One glutamate stood out on the target, a DUF2690 domain-containing protein from Mycobacterium: it met an arginine, a lysine and a phenylalanine of the starting antibody Fv. All structures and outcomes were computed rather than measured, with each effect inferred by comparing predicted interfaces.

Target sequence: MFATKFAAAAAAVTAMLAASTGVAHAEATAPVGFWTTGTGSEQLLVSQSGCSLANAAGVPTTSGPCAWNPTSRGGILTIMSSQTYRPAPVYFNVVWVNQSTITVEGDVFYRR

Starting design: VH: EVQLVQSGAEVKKPGASVKVSCKASGYTFTDRAMHWVRQAPGQGLEWIGYINPLLGTATYRRKFQGRVTMTADTSTSTVYMELSSLRSEDTAVYYCARKHGNIFPLLALAYWGQGTLVTVSS VL: DVQVTQSPSSLSASVGDRVTITCRSSQSLDEYIFGNNLSWYLHKPGKAPQLLIYEASTRASGVPDRFSGSGSGTDFTLTISSLQPEDFATYYCQQGGYNGSTFGQGTKVEIK

Backbone model:
């Protein structure tokens, strides 16, 4: 399932950059940008070149190609780490709150 | 100081429902997911799912899908877990728990409630 | 789905003993940038579980240095260098990411 969606993920990453501002009635846009928890303890970067998760020091804990599978209010962000010898996909349920705020697996992230 | 305080023990009959509460303090309640974990007698710990308190939406382990409902009340900083169609196998101590906060993407649960014993007996 | 199995299921030890508990995962957890997605907990009857170790080897805040974690890939070890009276408990390993979390079956450490 997710391996076949990496080709679609490349297309989805391109679509992410095109539609970062409005809410479409059919599908939510990808959360392109730089996001942190309120304290900055956890960080998320979503871009055309891939996705990165980092700790408070800015050290990446997951990075690599990423895919977006949208729903009406959010979607599943999948990151395939390219930094490990034995990569595994990591999946995050993302929900839009507003243009500057998302939740990631129930934790609140603010656009920076 | 993060504190999670749960409701008291419950005794239920098979087929009934139980609703366990977890009141949080010491952090911004809506910033973090609340997780639920249980332990049946003689068994290990079992993750049930989490709730997003900001939106009131939840994610459940497939095994519990359809029987569990989690809700949040932001005015009281309290989450609830309701388990329906109870069976004797649901007898367990139920815990609410919150993630450590500096270990993305790991799910290491650093803060725990005191536990709520739910006994299901005929 | 990653399964984790602990060994032994129980052990008897005296105060001052060196105790070693192992956890084997069904799939490699070796992600060099994240450390390993494995945590250790201590659990006493009537009390909440306590996080001891995360990322395979990092002690949680307030955990005494007699507790250490090691390992990578499929094999992980919790070591208690000199067992204290308060260390008699059941210990759990946990493999965990947001796409699911699995606890080992537990290792009960009992007084000899």
């Amino acid at each position: 399932m997710f391996a076949t969606k990496f080709a679609a993920a490349a297309a989805a990453v391109t679509a992410m950059l095109a539609a970062s501002t409005g809410v479409a009635h059919a599908e939510a846009t990808a959360p392109v940008g730089f996001w942190t928890t309120g304290t900055g303890s956890e960080q998320l970067l979503v871009s055309q070149s891939g996705c990165s998760l980092a700790n408070a020091a800015g050290v990446p804990t997951t990075s690599g190609p990423c895919a977006w599978n949208p729903t009406s209010r959010g979607g599943i962000l999948t990151i395939m780490s390219s930094q490990t010898y034995r990569p595994a996909p990591v999946y995050f349920n993302v929900v839009w709150v507003n243009q500057s705020t998302i939740t990631v697996e129930g934790d609140v992230f603010y656009r920076r | 100081e993060v504190q999670l305080v749960q409701s008291g023990a419950e005794v239920k009959k098979p087929g009934a429902s139980v609703k366990v509460s977890c009141k949080a303090s010491g952090y911004t309640f809506t910033d973090r997911a609340m997780h639920w974990v249980r332990q049946a007698p003689g068994q290990g710990l079992e993750w049930i799912g989490y709730i997003n308190p900001l939106l009131g939406t939840a994610t459940y382990r497939r095994k519990f899908q359809g029987r569990v409902t989690m809700t949040a009340d932001t005015s009281t900083s309290t989450v609830y877990m309701e388990l329906s169609s109870l069976r004797s196998e649901d007898t367990a101590v139920y815990y609410c728990a919150r993630k450590h906060g500096n270990i993305f993407p790991l799910l290491a649960l650093a803060y725990w409630g005191q536990g709520t014993l739910v006994t299901v007996s005929s | 789905d990653v399964q984790v199995t602990q060994s032994p299921s129980s052990l008897s030890a005296s105060v001052g003993d060196r105790v070693t508990i192992t956890c084997r995962s069904s799939q490699s957890l070796d992600e060099y940038i994240f450390g390993n997605n494995l945590s250790w907990y201590l659990h006493k009857p009537g009390k909440a579980p306590q996080l001891l170790i995360y990322e395979a080897s990092t002690r949680a805040s307030g955990v005494p240095d007699r507790f250490s974690g090691s390992g990578s890939g499929t094999d992980f070890t919790l070591t208690i260098s000199s067992l204290q009276p308060e260390d008699f408990a059941t210990y759990y390993c946990q493999q965990g990411g947001y796409n699911g979390s699995t606890f080992g079956q537990g290792t009960k450490v009992e007084i000899k």

Numbering ran sequentially along each chain, not by an antibody scheme. In the starting model, heavy-chain R32 and K99 formed salt bridges with that glutamate, E42, and with target D107, while heavy-chain F104 lay against a largely hydrophobic patch. Each step was compared with the parent, the best design up to that point.

Step 1 made heavy-chain L55G, and predicted affinity decreased relative to the parent. The leucine, in CDR-H2, had rested against target V95 and V97, and the variant could not be placed reliably. Glycine probably left these valines uncovered and loosened the loop, so leucine was kept.

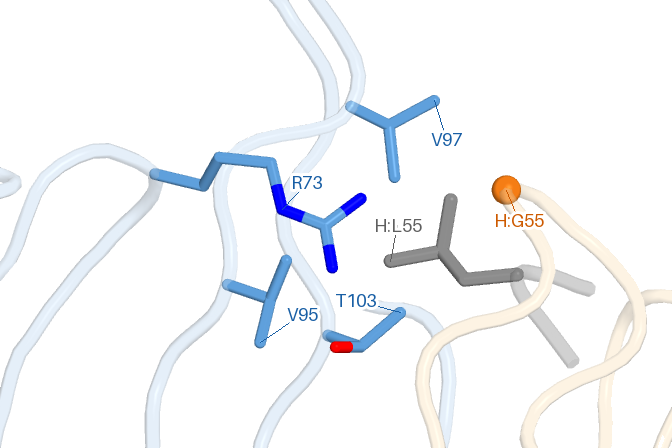
Heavy-chain L55G, with the old side chain in gray, the new residue in orange and target R73, V95, V97 and T103 in blue. Each close-up shows one of several predicted models, with close polar atoms joined by dashes; the text goes by what most predictions agree on, which may be fewer bonds.

In step 2, adding light-chain E31R was predicted to make binding much weaker. This CDR-L1 glutamate had only grazed target T84, and no dependable complex emerged with arginine. So slight a contact did not explain the loss, although the charge reversal may have mattered. The change was dropped.

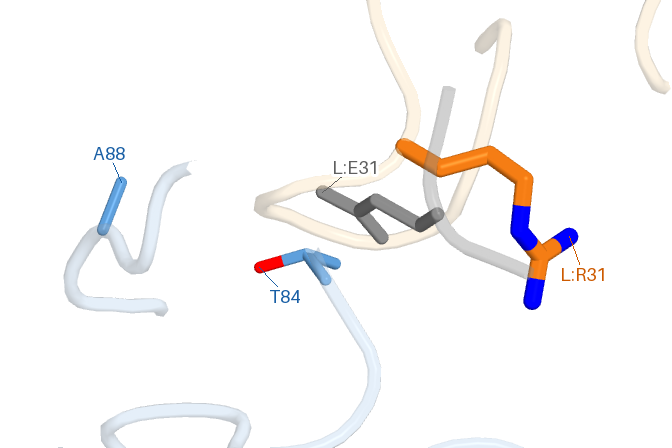
Light-chain E31R near target T84 and A88.

Step 3 introduced heavy-chain L55F/P105A, and the computed consequence for complex formation was a large loss. In the parent, L55 had covered target V95 and V97, and P105 in CDR-H3 had met target F92. The variant lacked a well-defined binding mode and was discarded. An oversized ring or a more flexible CDR-H3 could have been responsible, but the two were not separated.

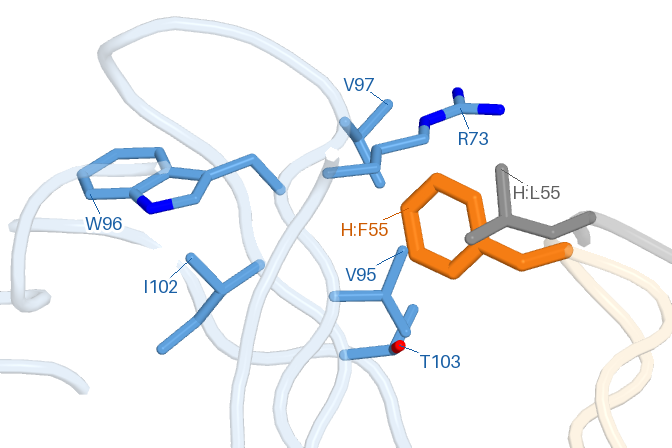
Heavy-chain L55F laid onto the parent's pose, with target R73, V95, W96 and V97.

With heavy-chain P105N, in step 4, the binder was expected to bind far less avidly than the parent. The proline had lain against target F92, and with asparagine the antibody's position became uncertain. Proline offers a nonpolar ring and restricts the backbone, so it plausibly both suited F92 and held the neighbouring heavy-chain F104 in place. That reading was also compatible with the alanine-bearing variant, and proline stayed.

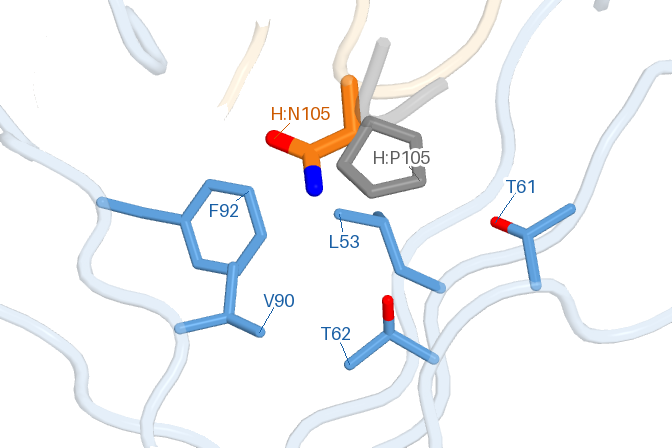
Heavy-chain P105N with target L53, T61, T62, V90 and F92.

With light-chain G97R, in step 5, the modelled association improved. Neither glycine nor arginine at this CDR-L3 position made a persistent contact with the target. Elsewhere, heavy-chain N52 gained a hydrogen bond to the backbone of target G106, and light-chain I33 gained a backbone-to-backbone bond with target T61. The benefit therefore appeared indirect, perhaps through the arrangement of the loops. This variant became the parent.

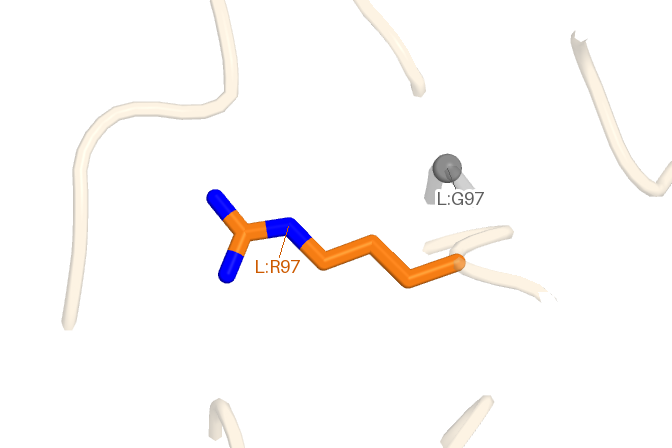
Light-chain G97R, with no target residue close enough to be drawn.

The heavy-chain A33K/light-chain F34W variant of step 6 lost much of its predicted affinity. A33 had sat against target G106, with backbone hydrogen bonds to G106 and D107, while F34 had touched target V59 and T61. No reliable geometry was obtained, and the pair was rejected. Lysine may have crowded a close backbone approach, although the larger tryptophan could also have contributed.

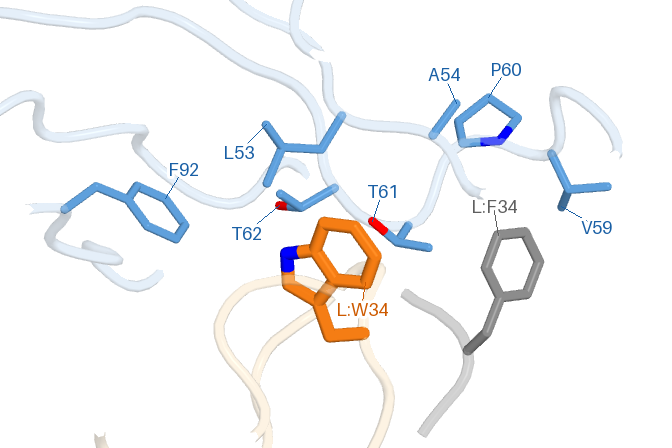
Light-chain F34W laid onto the parent's pose, with target residues including V59, P60, T61 and T62.

Step 7 made heavy-chain K99R/light-chain E31D, and predicted affinity fell below that of the parent. Lysine had bridged target E42 and D107, whereas arginine reached only D107. On the light chain, faint contacts with target S81, Q83 and V90 gave way to a faint one with T84. The antibody also shifted: heavy-chain Y50 moved its hydrogen bond from target E105 to N93, heavy-chain F104 traded packing against target E42 for V90, and heavy-chain G101 lost its bond to target S41. Both changes conserved charge, suggesting that side-chain length and shape mattered too. Neither was kept.

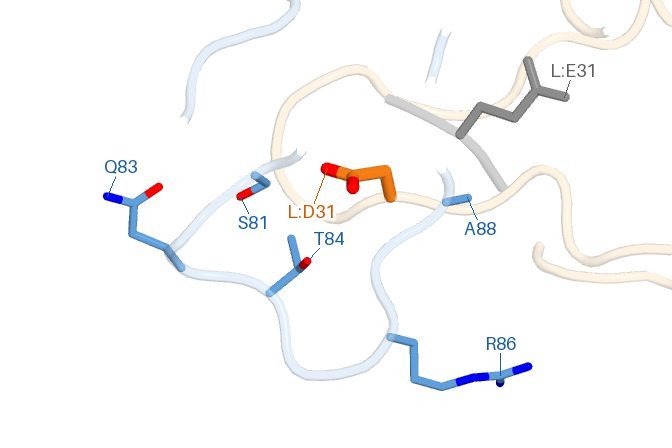
Light-chain E31D with target S81, Q83, T84, R86 and A88.

In step 8, adding light-chain Y98L left predicted binding about the same. The CDR-L3 tyrosine had leaned on target E105, and leucine preserved that contact while also reaching target F92. Heavy-chain L55 picked up target T103, and light-chain N99 picked up E105. The aromatic ring thus seemed dispensable, but the added contacts brought no clear advantage, and the parent stood.

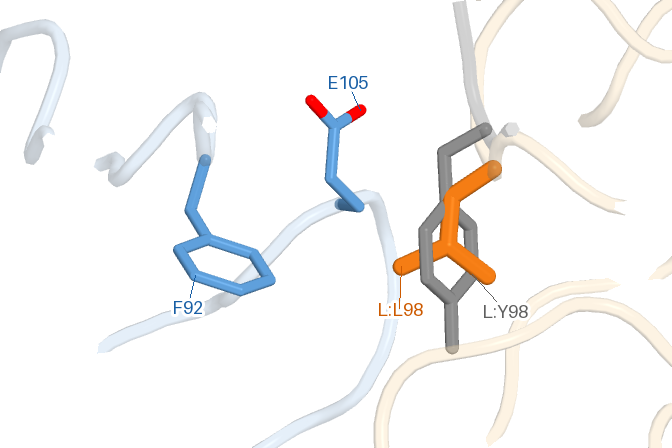
Light-chain Y98L beside target F92 and E105.

For heavy-chain F104Q/light-chain Y32P, in step 9, the computed result was a large loss in complex formation. F104 had nestled among target E42, L53, F92, V104 and F109, and Y32 had contacted target V90. The variant found no convincing position and was set aside. A polar glutamine was probably a poor replacement for a ring on this greasy surface, but proline might also have distorted CDR-L1.

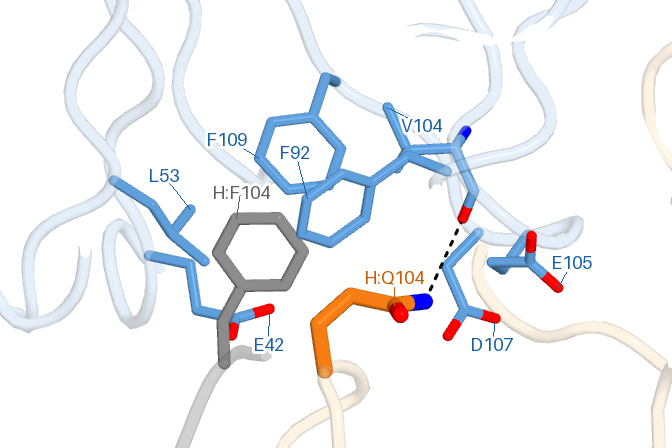
Heavy-chain F104Q among target residues including E42, L53, F92, V104 and F109.

The binder with heavy-chain R32G, in step 10, was expected to hold the target far less avidly than the parent. The CDR-H1 arginine had paired with target E42 and D107, and without it the complex could not be modelled with confidence. This single change pointed to a need for a long, positive side chain at the acidic pair, though glycine's flexibility may have added to the cost. Arginine was retained.

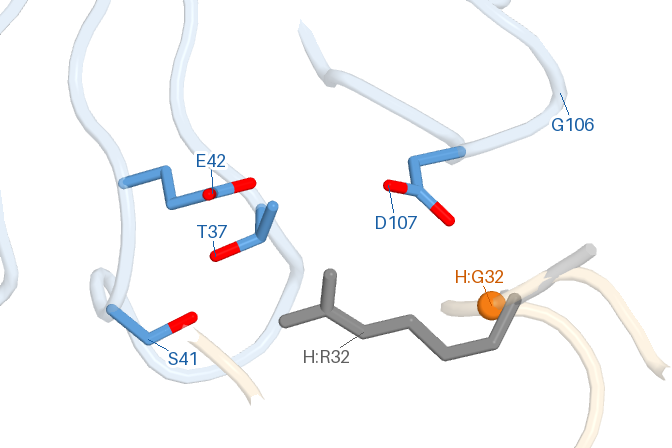
Heavy-chain R32G with target T37, S41, E42, G106 and D107.

With heavy-chain R32T/K99H, in step 11, the modelled association deteriorated sharply. Both original residues had formed salt bridges with target E42 and D107, and the variant's placement was unresolved. Threonine is neutral and histidine mostly so at neutral pH, so the acidic pair was presumably left without countercharges. The parent was unchanged.

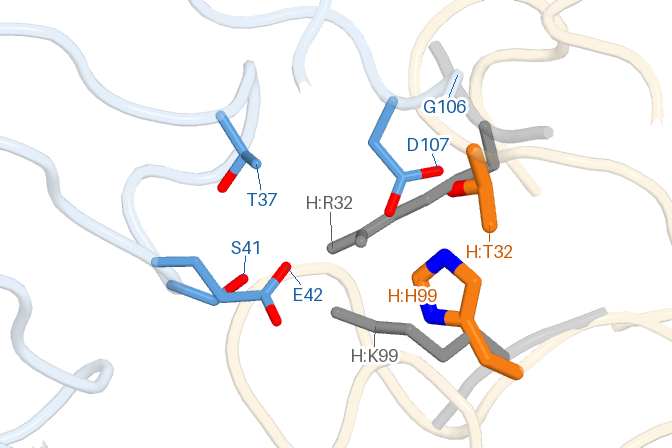
Heavy-chain R32T/K99H laid onto the parent's pose, with target residues including S41, E42 and D107.

The light-chain I33L variant of step 12 roughly kept its predicted affinity. Isoleucine had touched target T61 and T62 and shared a backbone hydrogen bond with T61. Leucine retained only the T62 contact, while heavy-chain F104 gained a backbone hydrogen bond to target N55. This part of the interface appeared to tolerate either aliphatic shape, and the change was not carried forward.

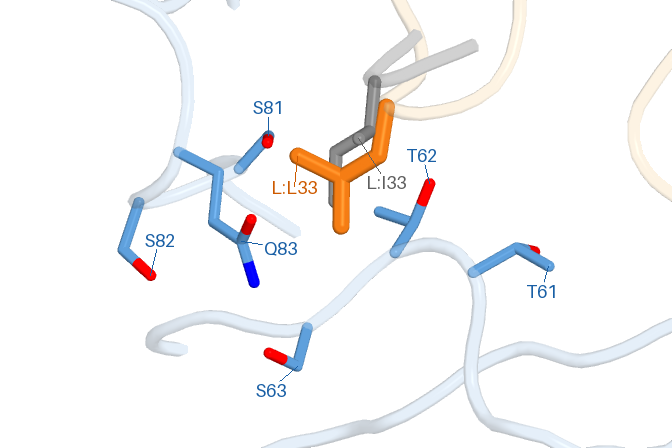
Light-chain I33L near target T61, T62, S63, S81, S82 and Q83.

Step 13 made heavy-chain G101R/light-chain D30Y, and predicted affinity dropped far below the parent's. The backbone of G101 had hydrogen-bonded to target S41, and D30 had bonded to target Y85. Either bulky replacement could have disrupted a polar contact, but no trustworthy structure was available to tell which. Both were discarded.

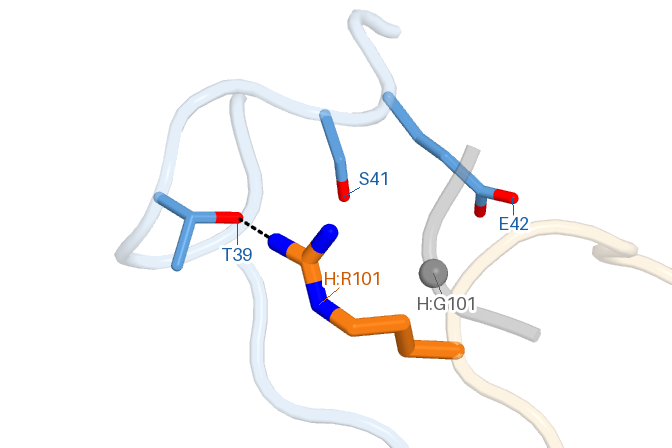
Heavy-chain G101R beside target T39, S41 and E42.

In step 14, adding heavy-chain D31E/light-chain F34L was predicted to make binding tighter. Glutamate preserved the aspartate's backbone pairing with target V108 and its hydrogen bond to target Y110, and now also packed against both, plausibly through its extra methylene. Light-chain position 34 moved from target V59 and T61 to the nonpolar V90. Heavy-chain N52 also gained a hydrogen bond to target T103, and heavy-chain F104 a backbone bond to target N55. Neither change was tested alone, and both joined light-chain G97R in the new parent.

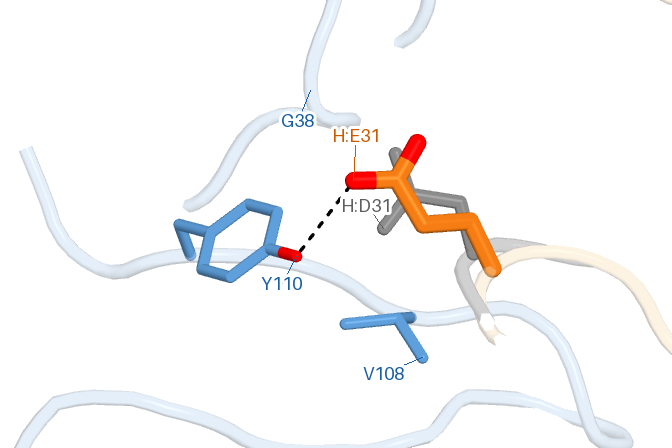
Heavy-chain D31E with target G38, V108 and Y110.

Step 15 introduced heavy-chain N102P, and the computed effect on complex formation was a loss. The asparagine had hydrogen-bonded to target S41 and rested on target A56, whereas proline only brushed S41 and E42. Three other heavy-chain residues gave up interactions: E31 its packing with target Y110, F104 its bond to target N55, and P105 its contact with target L53. Proline has no hydrogen-bond donor and probably reshaped CDR-H3, so asparagine stayed.

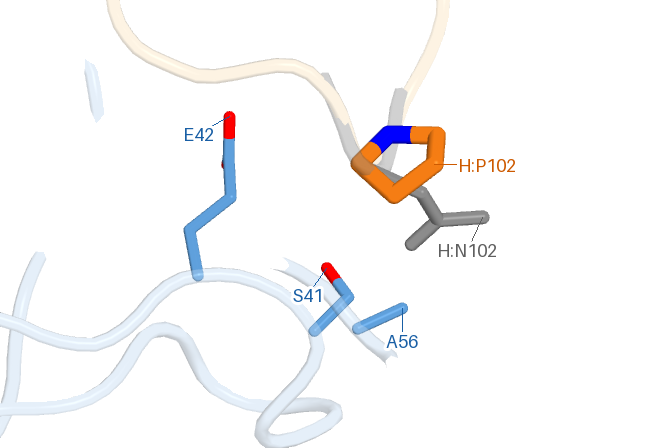
Heavy-chain N102P with target S41, E42 and A56.

With heavy-chain G101L, in step 16, the binder was expected to bind less avidly than the parent. Glycine had skimmed target E42, and leucine made only marginal contact with S41 and E42. Heavy-chain P105 and light-chain I33 gained contacts with target V90 and P60, respectively, but heavy-chain F104 lost its bond to target N55 and light-chain L34 left V90. Glycine may have allowed a loop shape that larger residues disturbed, consistent with the arginine-bearing variant of step 13. The change was rejected.

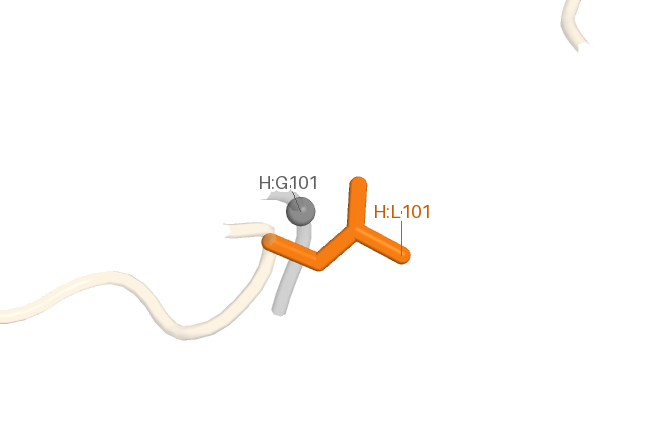
Heavy-chain G101L, with no target residue near enough to be shown.

The best design overall was that of step 14, carrying heavy-chain D31E and light-chain F34L/G97R. It was predicted to bind far better than the starting design, and its interface was modelled with confidence.

Final design: VH: EVQLVQSGAEVKKPGASVKVSCKASGYTFTERAMHWVRQAPGQGLEWIGYINPLLGTATYRRKFQGRVTMTADTSTSTVYMELSSLRSEDTAVYYCARKHGNIFPLLALAYWGQGTLVTVSS VL: DVQVTQSPSSLSASVGDRVTITCRSSQSLDEYILGNNLSWYLHKPGKAPQLLIYEASTRASGVPDRFSGSGSGTDFTLTISSLQPEDFATYYCQQGRYNGSTFGQGTKVEIK

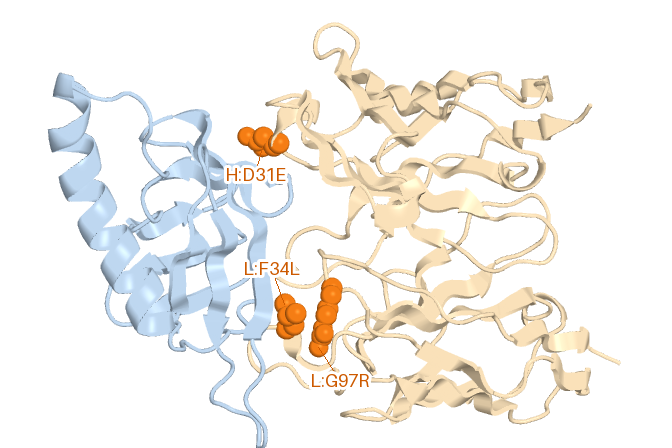
The whole final complex, with the target in pale blue, the binder in pale orange and the side chains that differ from the start as orange spheres.

The predictions favored a binder that met target E42 and D107 with positive charge, from heavy-chain R32 and K99, and covered the patch around target L53 and F92 with an aromatic ring and a proline, heavy-chain F104 and P105. They also favored leucine at heavy-chain 55 over target V95 and V97, glycine at heavy-chain 101, and a hydrogen-bonding asparagine at heavy-chain 102. Backbone pairing with target G106 and V108 came from a small heavy-chain A33 and from heavy-chain E31, while heavy-chain Y50 and N52 bonded to target E105 and T103.

On the light chain, arginine at 97 helped without a steady contact, leucine at 34 was favored together with heavy-chain E31, and positions 33 and 98 tolerated leucine. The models argued against removing the positive charges, reversing the charge of light-chain E31, placing polar residues on the hydrophobic patch, and altering the pattern of glycine and proline in CDR-H3.